# Exploring a minibinder for a DUF736 protein

The target is a DUF736 domain-containing protein from Pseudomonadota.

Target sequence: MAQIGQFTRTATGYSGQLRSFGLDEQLVIIPAEPSDAKNAPDYRVYLDSEDGPEVGPAWKDASEHAGEFLSLKLDGPIFPFPIRARLFQSGDDPSSWGLHWKRPRKREDQE

Starting binder sequence: MSREAREMVEELREAYEALQALLESLRRGEPPTNAARNYIGIVEFAVEFAEEHGEAREEVREVRELLRQIFREIERQAQ

Predicted starting complex, target first:
């Protein structure tokens, strides 16, 4: 399990750095517009700033004993493959959040 | 076994050892730290990933059982 980024909680979202996969990129995580669509994201992730390219959705999530975290799916031309990641608070500091990832599985029937 | 499957197995075996130490500390009456809670979340992520890929089935089962014991101890301490 690898930490690929470090983020700071901001007033409305998160801002931080992704440093893995040959990348060294600033990311911002901004609240998404409210939506009734099934599985609508709670946040959208952008390169550099809200005006940059969107690179994926994120959702608020939680587990019974791990507390609240974000689930992220990152994809786009700069990524060598789709990245599934989770953002967890680091220790007792409510502003410090670590981004952790798992290598995606290749799909056998991608035709 | 693929390289990815070997990595999942090794990661879950490392998690198993760390969770055993956590369970022992909880049974001694030590409360879970925030670092331990974050680690539980990281381990749950690894387990879900291995299950989704159909890999490391024995390790997944063992880690999930240990997590159940940990959750019971955390809940018992909160009573």
């Amino acid at each position: 399990m690898a930490q690929i980024g470090q983020f700071t909680r901001t007033a409305t979202g998160y801002s931080g750095q992704l440093r893995s996969f040959g990348l060294d990129e600033q990311l911002v995580i901004i609240p998404a517009e409210p939506s009734d669509a099934k599985n609508a994201p709670d946040y959208r992730v952008y390169l550099d700033s809200e005006d940059g390219p969107e690179v994926g959705p994120a959702w608020k999530d939680a587990s019974e004993h791990a507390g609240e975290f974000l689930s992220l799916k990152l994809d786009g031309p700069i990524f060598p493959f789709p990245i599934r990641a989770r953002l967890f608070q680091s220790g007792d500091d409510p502003s410090s959040w670590g981004l952790h990832w798992k290598r995606p599985r290749k799909r056998e029937d991608q035709e | 076994m693929s390289r990815e499957a070997r990595e999942m197995v090794e990661e879950l075996r490392e998690a198993y050892e760390a969770l055993q130490a956590l369970l022992e500390s909880l049974r001694r009456g030590e409360p879970p730290t925030n670092a331990a809670r974050n680690y539980i979340g990281i381990v749950e992520f690894a387990v879900e990933f291995a299950e989704e890929h159909g890999e490391a089935r024995e390790e997944v089962r063992e880690v999930r059982e240990l997590l159940r014991q940990i959750f019971r101890e955390i809940e018992r301490q909160a009573q």

All structures and binding outcomes here are computed predictions, not measurements.

## 1. What does E11W + R37Q do?

Result: Predicted binding is reduced. In the starting binder, E11 hydrogen-bonds to the backbone of target M1 and forms a salt bridge with target K102, while R37 only grazes target H65 and A66. Tryptophan cannot keep that salt bridge, a plausible cost, but the variant has no reliable modelled placement and the two mutations cannot be separated.

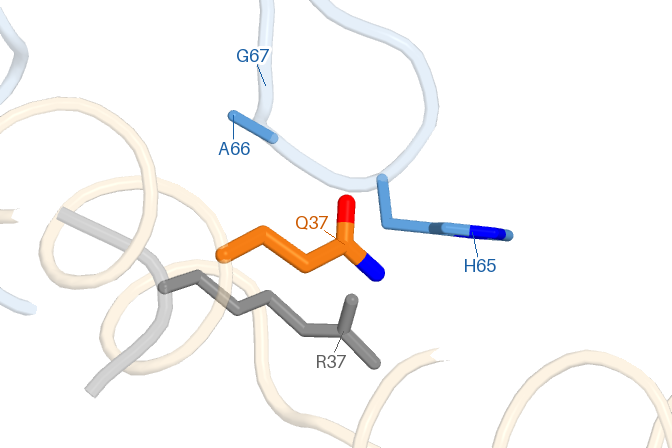
R37Q near target H65, A66 and G67, with the old side chain gray, the new one orange and target residues blue. Each close-up shows one of several predicted models, with close polar atoms joined by dashes; only those that persist from model to model count as bonds in the text.

## 2. How does F71V fare?

Result: This is a predicted loss. F71, on the binder's third helix, rests against target H65. Valine replaces its aromatic ring with a short, branched side chain that is generally less suited to helices. The modelled complex is too uncertain to show what valine touches.

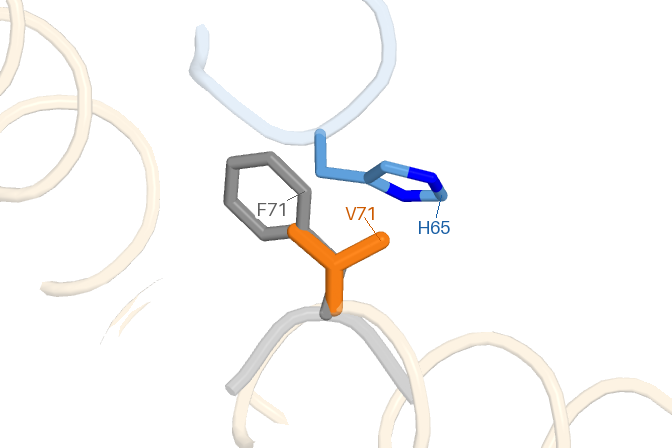
F71V beside target H65.

## 3. What happens with R37K + I42W + I74V?

Result: The modelled interface deteriorates. Binder I42, on the second helix, nestles among target M1, F88 and H100. Binder I74 leans on target H65, which R37 brushes. Tryptophan may crowd the first patch and valine may fall short of the histidine, but the new contacts are unresolved.

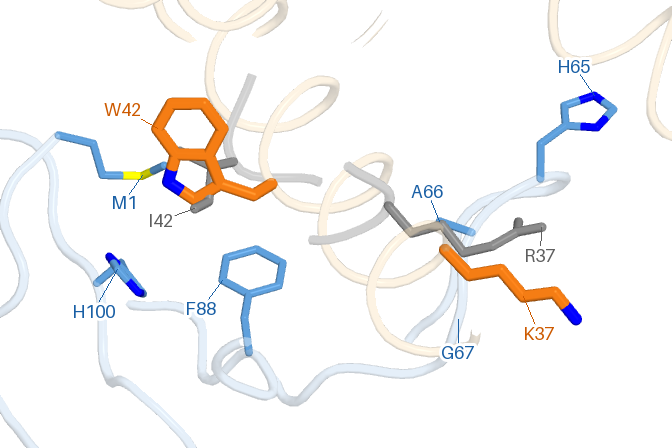
I42W and R37K with target M1, H65, A66, F88 and H100.

## 4. What about F71G?

Result: Predicted binding is improved, and F71G enters the parent sequence. Glycine gives up most of the ring's contact with target H65. Elsewhere, binder A35 gains contacts with target G91 and D92, and binder I40 meets target A66, although binder F45 leaves target A85.

Removing the side chain may let the binder settle differently against the target's loops. Smaller is not automatically better, however, and the contacts do not explain why valine falls below both phenylalanine and glycine.

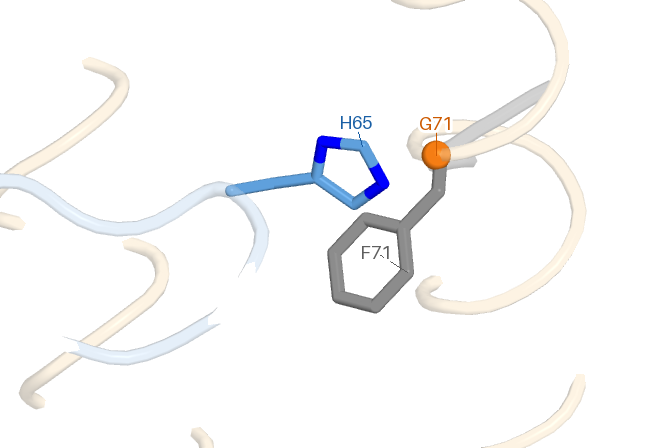
F71G beside target H65.

## 5. What is the effect of E44S?

Result: The predicted loss is large. E44, on the binder's second helix, hydrogen-bonds to target S63. Serine can also form hydrogen bonds, but it may be too short to reach this loop. That remains an inference, since the variant finds no dependable position on the target.

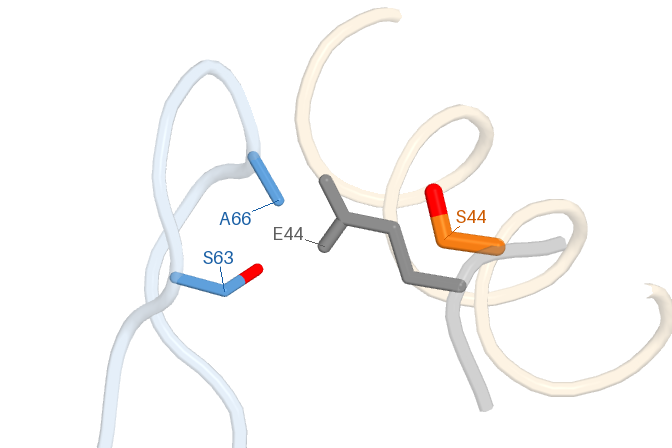
E44S near target S63 and A66.

## 6. How does E4D + E44Q compare?

Result: Predicted binding is essentially unchanged, and the parent sequence stays. Binder Q44 keeps the hydrogen bond to target S63 and adds one to the backbone of target E64. On the first helix, D4 loses E4's faint contact with target R103, and a backbone hydrogen bond from binder E52 to target R105 also disappears. The gains and losses may offset each other.

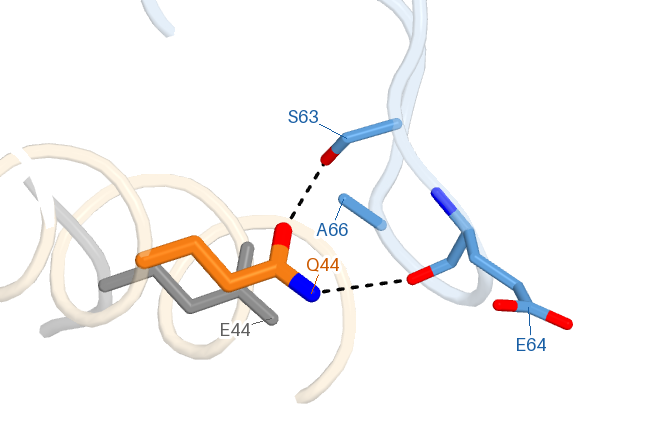
E44Q with target S63, E64 and A66.

## 7. What follows from F45Q + A46I?

Result: The predicted effect is strongly negative. Binder F45 lies against target M1, R86, F88, H100, W101 and K102, while its neighbor A46 just reaches target M1. Polar glutamine is probably a poor substitute for a ring covering so much surface, and isoleucine may add crowding. Neither new side chain can be placed reliably.

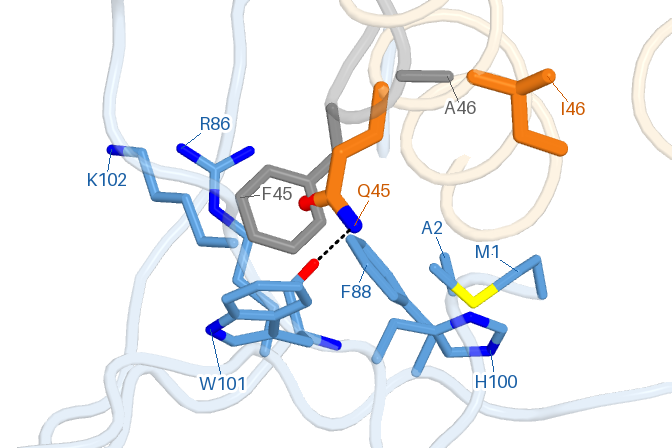
F45Q and A46I among target M1, R86, F88, H100, W101 and K102.

## 8. What does G71M + E75D change?

Result: Predicted binding is reduced. In the parent sequence, G71 skims target H65, and E75 hydrogen-bonds to that histidine while sitting near the like charge of target E64. Methionine restores bulk where removing the side chain helped, which may account for the loss, but the uncertain complex leaves each mutation's role open.

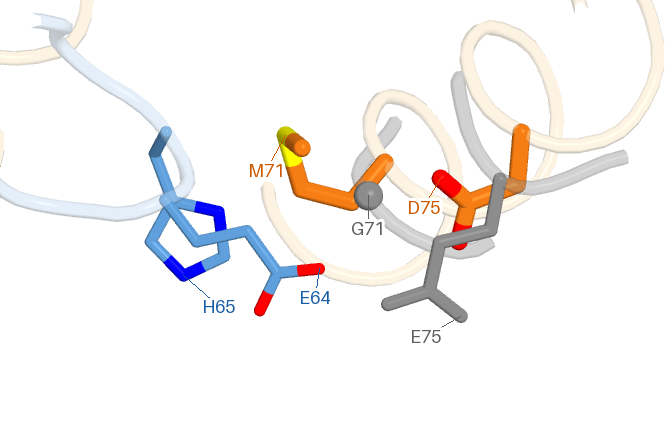
G71M and E75D near target E64 and H65.

## 9. How does R37I + F45L perform?

Result: The modelled interface deteriorates sharply. In the parent sequence, R37 hydrogen-bonds to the backbone of target H65 and touches target A66. Isoleucine's side chain cannot make that bond. Leucine keeps binder position 45 hydrophobic but lacks the flat ring that covers the target's strands. Either change could matter, and no trustworthy arrangement emerges to distinguish them.

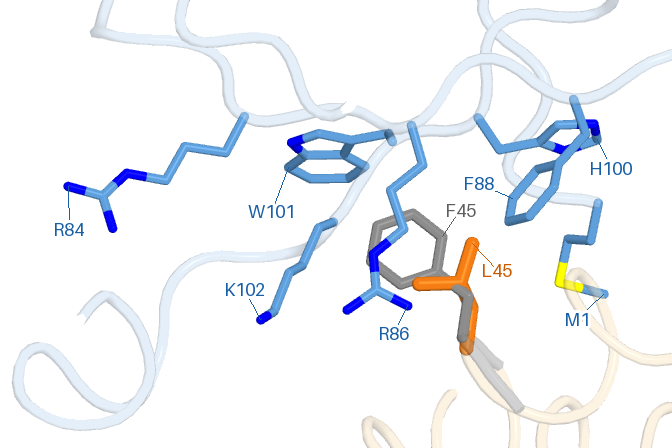
F45L facing target M1, R86, F88, H100, W101 and K102.

## 10. What comes of E11Q + I42S?

Result: Predicted binding is greatly reduced. Binder E11 has only a glancing contact with target M1 at this stage, whereas I42 fits against target M1, F88 and H100. Putting a small, polar serine on that largely nonpolar patch seems the likelier cause, although it is not tested alone and the new geometry is uncertain.

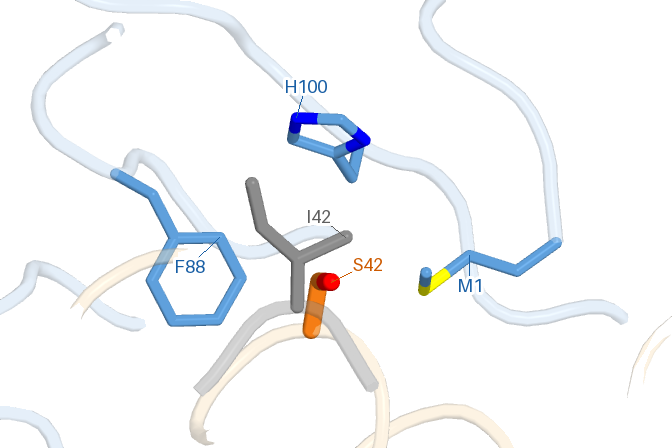
I42S with target M1, F88 and H100.

## 11. What does A35S do?

Result: The predicted effect is about neutral, and the mutation is not kept. Like alanine, binder S35 touches target G91 and hydrogen-bonds through its backbone to target D92. Binder F45 also regains contact with target A85. A backbone bond needs no particular side chain, which may explain why both small residues fit.

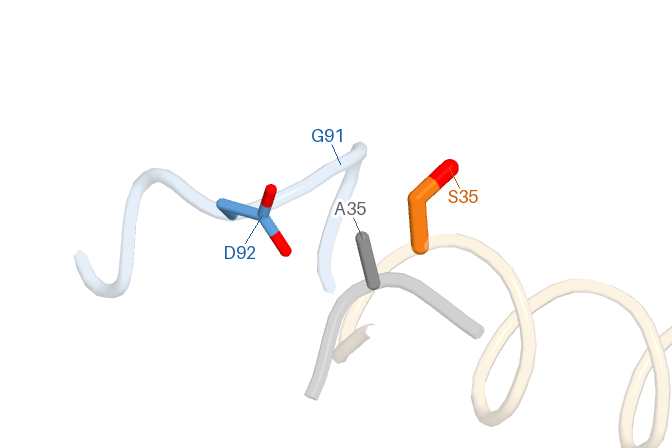
A35S beside target G91 and D92.

## 12. How does E44M fare?

Result: The variant brings a predicted loss. Binder M44 still touches target S63, but glutamate's hydrogen bond is gone. Together with the larger loss for serine and the apparent tolerance of glutamine, this suggests that position 44 needs both reach and a polar tip.

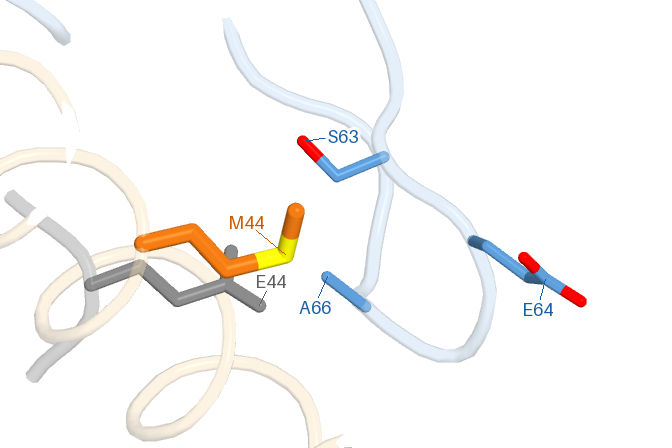
E44M near target S63, E64 and A66.

## 13. What happens with Y39F + F49E + H53W?

Result: The predicted gain is large, and all three mutations join the parent sequence. Binder E49 keeps phenylalanine's contacts with target K102 and R103, adding a salt bridge to R103 and a hydrogen bond to its backbone. Where binder H53 merely brushed that arginine, W53 hydrogen-bonds to its backbone and stretches along target R103, P104, R105 and K106. Binder E4 also settles against target R103, and binder E7 and E11 form salt bridges with it.

An acid and a broad ring appear well matched to this positively charged stretch. Binder position 39 makes no lasting target contact before or after, but this variant cannot apportion the credit.

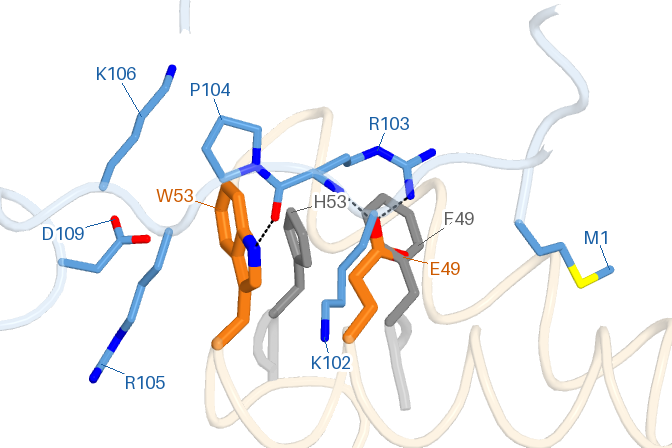
F49E and H53W along target K102, R103, P104, R105 and K106.

## 14. What about E49R?

Result: Predicted binding is sharply reduced. Binder R49 still touches target K102 but loses all of glutamate's interactions with target R103, and the salt bridge from binder E11 to that arginine goes too. This single mutation suggests that a positive charge is poorly tolerated beside the target's lysine and arginine.

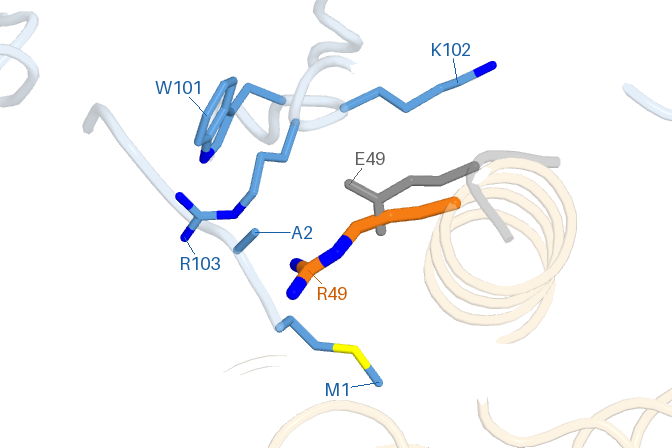
E49R near target W101, K102 and R103.

## 15. How does E4Y + R37I + I40R compare?

Result: The modelled interface deteriorates markedly. Binder Y4 stays against target R103 but lacks E4's salt bridge to target K106. Binder I37 retains contact with target A66 but loses the hydrogen bond to the backbone of target H65.

Binder R40 hydrogen-bonds to that histidine, which I40 hardly reached, yet binder I74 loses its contact with it and E75 its hydrogen bond. The new arginine may be displacing useful interactions, a reminder that new bonds need not add up to a net gain.

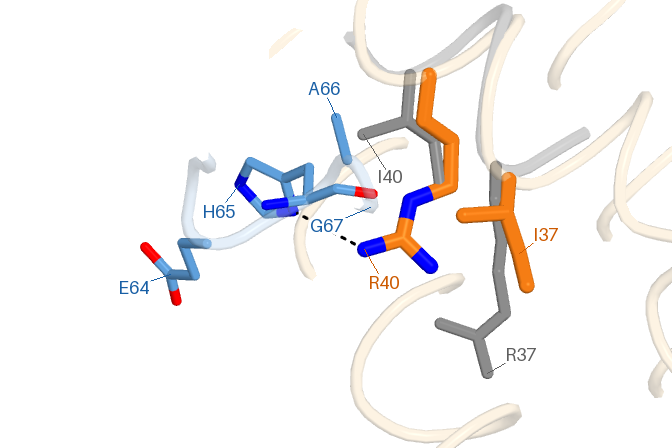
R37I and I40R beside target E64, H65, A66 and G67.

## 16. What is the effect of A46G + E48L + E75G?

Result: Predicted binding is about the same, so the parent sequence stands. Binder G46 loosens the contact with target M1, and L48 gives up the salt bridge to target R86. Binder G75 loses contact with target H65 but also removes a negative charge near target E64. These contacts may be dispensable, or relief from repulsion may balance their loss.

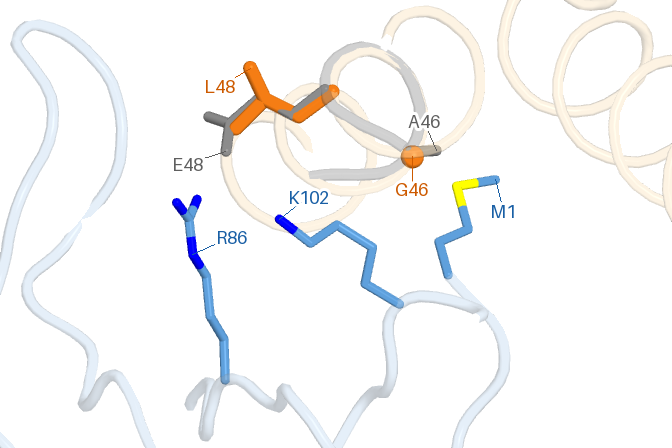
A46G and E48L with target M1, R86 and K102.

## 17. What follows from R37N + F45Q?

Result: This is a large predicted loss. Binder Q45 hydrogen-bonds to target R86 and the backbone of target W101, but loses the ring's contacts with target A85, F88 and H100. Binder N37 no longer bonds to the backbone of target H65. Binder N38 and E52 also lose interactions, though W53 gains one. The new polar bonds apparently cannot make up for losing both aromatic packing and arginine's reach.

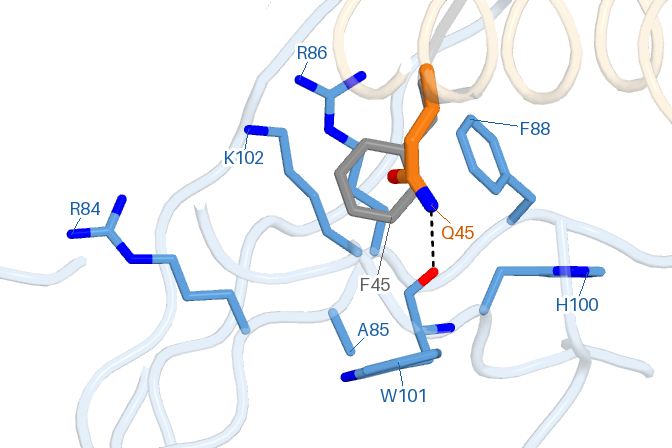
F45Q among target A85, R86, F88, H100, W101 and K102.

## 18. What does E44Q + E75D do?

Result: The modelled interface improves, and both mutations are carried forward. Binder Q44 keeps the hydrogen bond to target S63 and adds one to the backbone of target E64. The shorter D75 still touches and hydrogen-bonds to target H65, without sitting close to the negative charge of target E64. Binder N38 loses a hydrogen bond to the backbone of target G91.

Both mutations plausibly ease repulsion near this loop. Each appeared earlier with a different partner and no predicted gain, so neither can be credited alone.

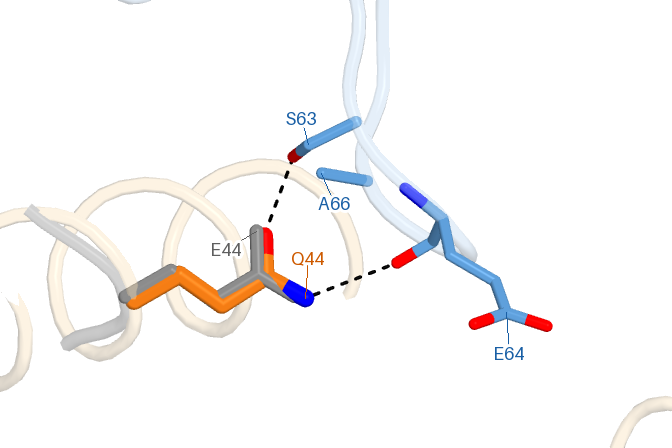
E44Q beside target S63, E64 and A66.

## What does this target want from a binder?

The best design is variant 18, which carries Y39F + E44Q + F49E + H53W + F71G + E75D. Its predicted binding is far better than that of the starting binder, and its interface is modelled with confidence.

Final binder sequence: MSREAREMVEELREAYEALQALLESLRRGEPPTNAARNFIGIVQFAVEEAEEWGEAREEVREVRELLRQIGREIDRQAQ

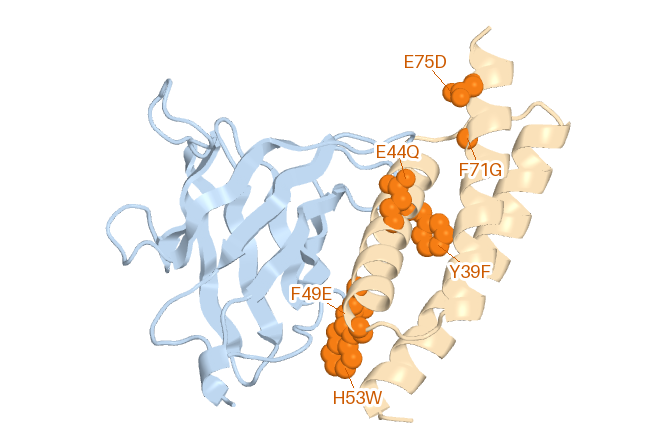
The final complex, with the target pale blue, the binder pale orange and side chains that differ from the start shown as orange spheres.

The predictions favor a hydrophobic center on the binder's second helix, with I42 against target M1, F88 and H100, and aromatic F45 across the target's strands. Beside it, they favor an acid at binder position 49 together with tryptophan at 53, facing the basic stretch from target K102 to R105. Binder E7, E11 and E52 supply further salt bridges.

Along the target loop from S63 to A66, the favored binder has a long hydrogen-bonding side chain at 44, arginine at 37 and glycine at 71. Glutamine at 44 paired with aspartate at 75 does best among the combinations tried. Binder positions 35, 46 and 48 appear more forgiving.

The predictions argue against a positive charge at binder position 49, a short or nonpolar residue at 44, and valine or bulky residues at 71. Every variant that replaces R37, I42 or F45 also shows a predicted loss, so these are best kept, although each was only changed alongside other mutations.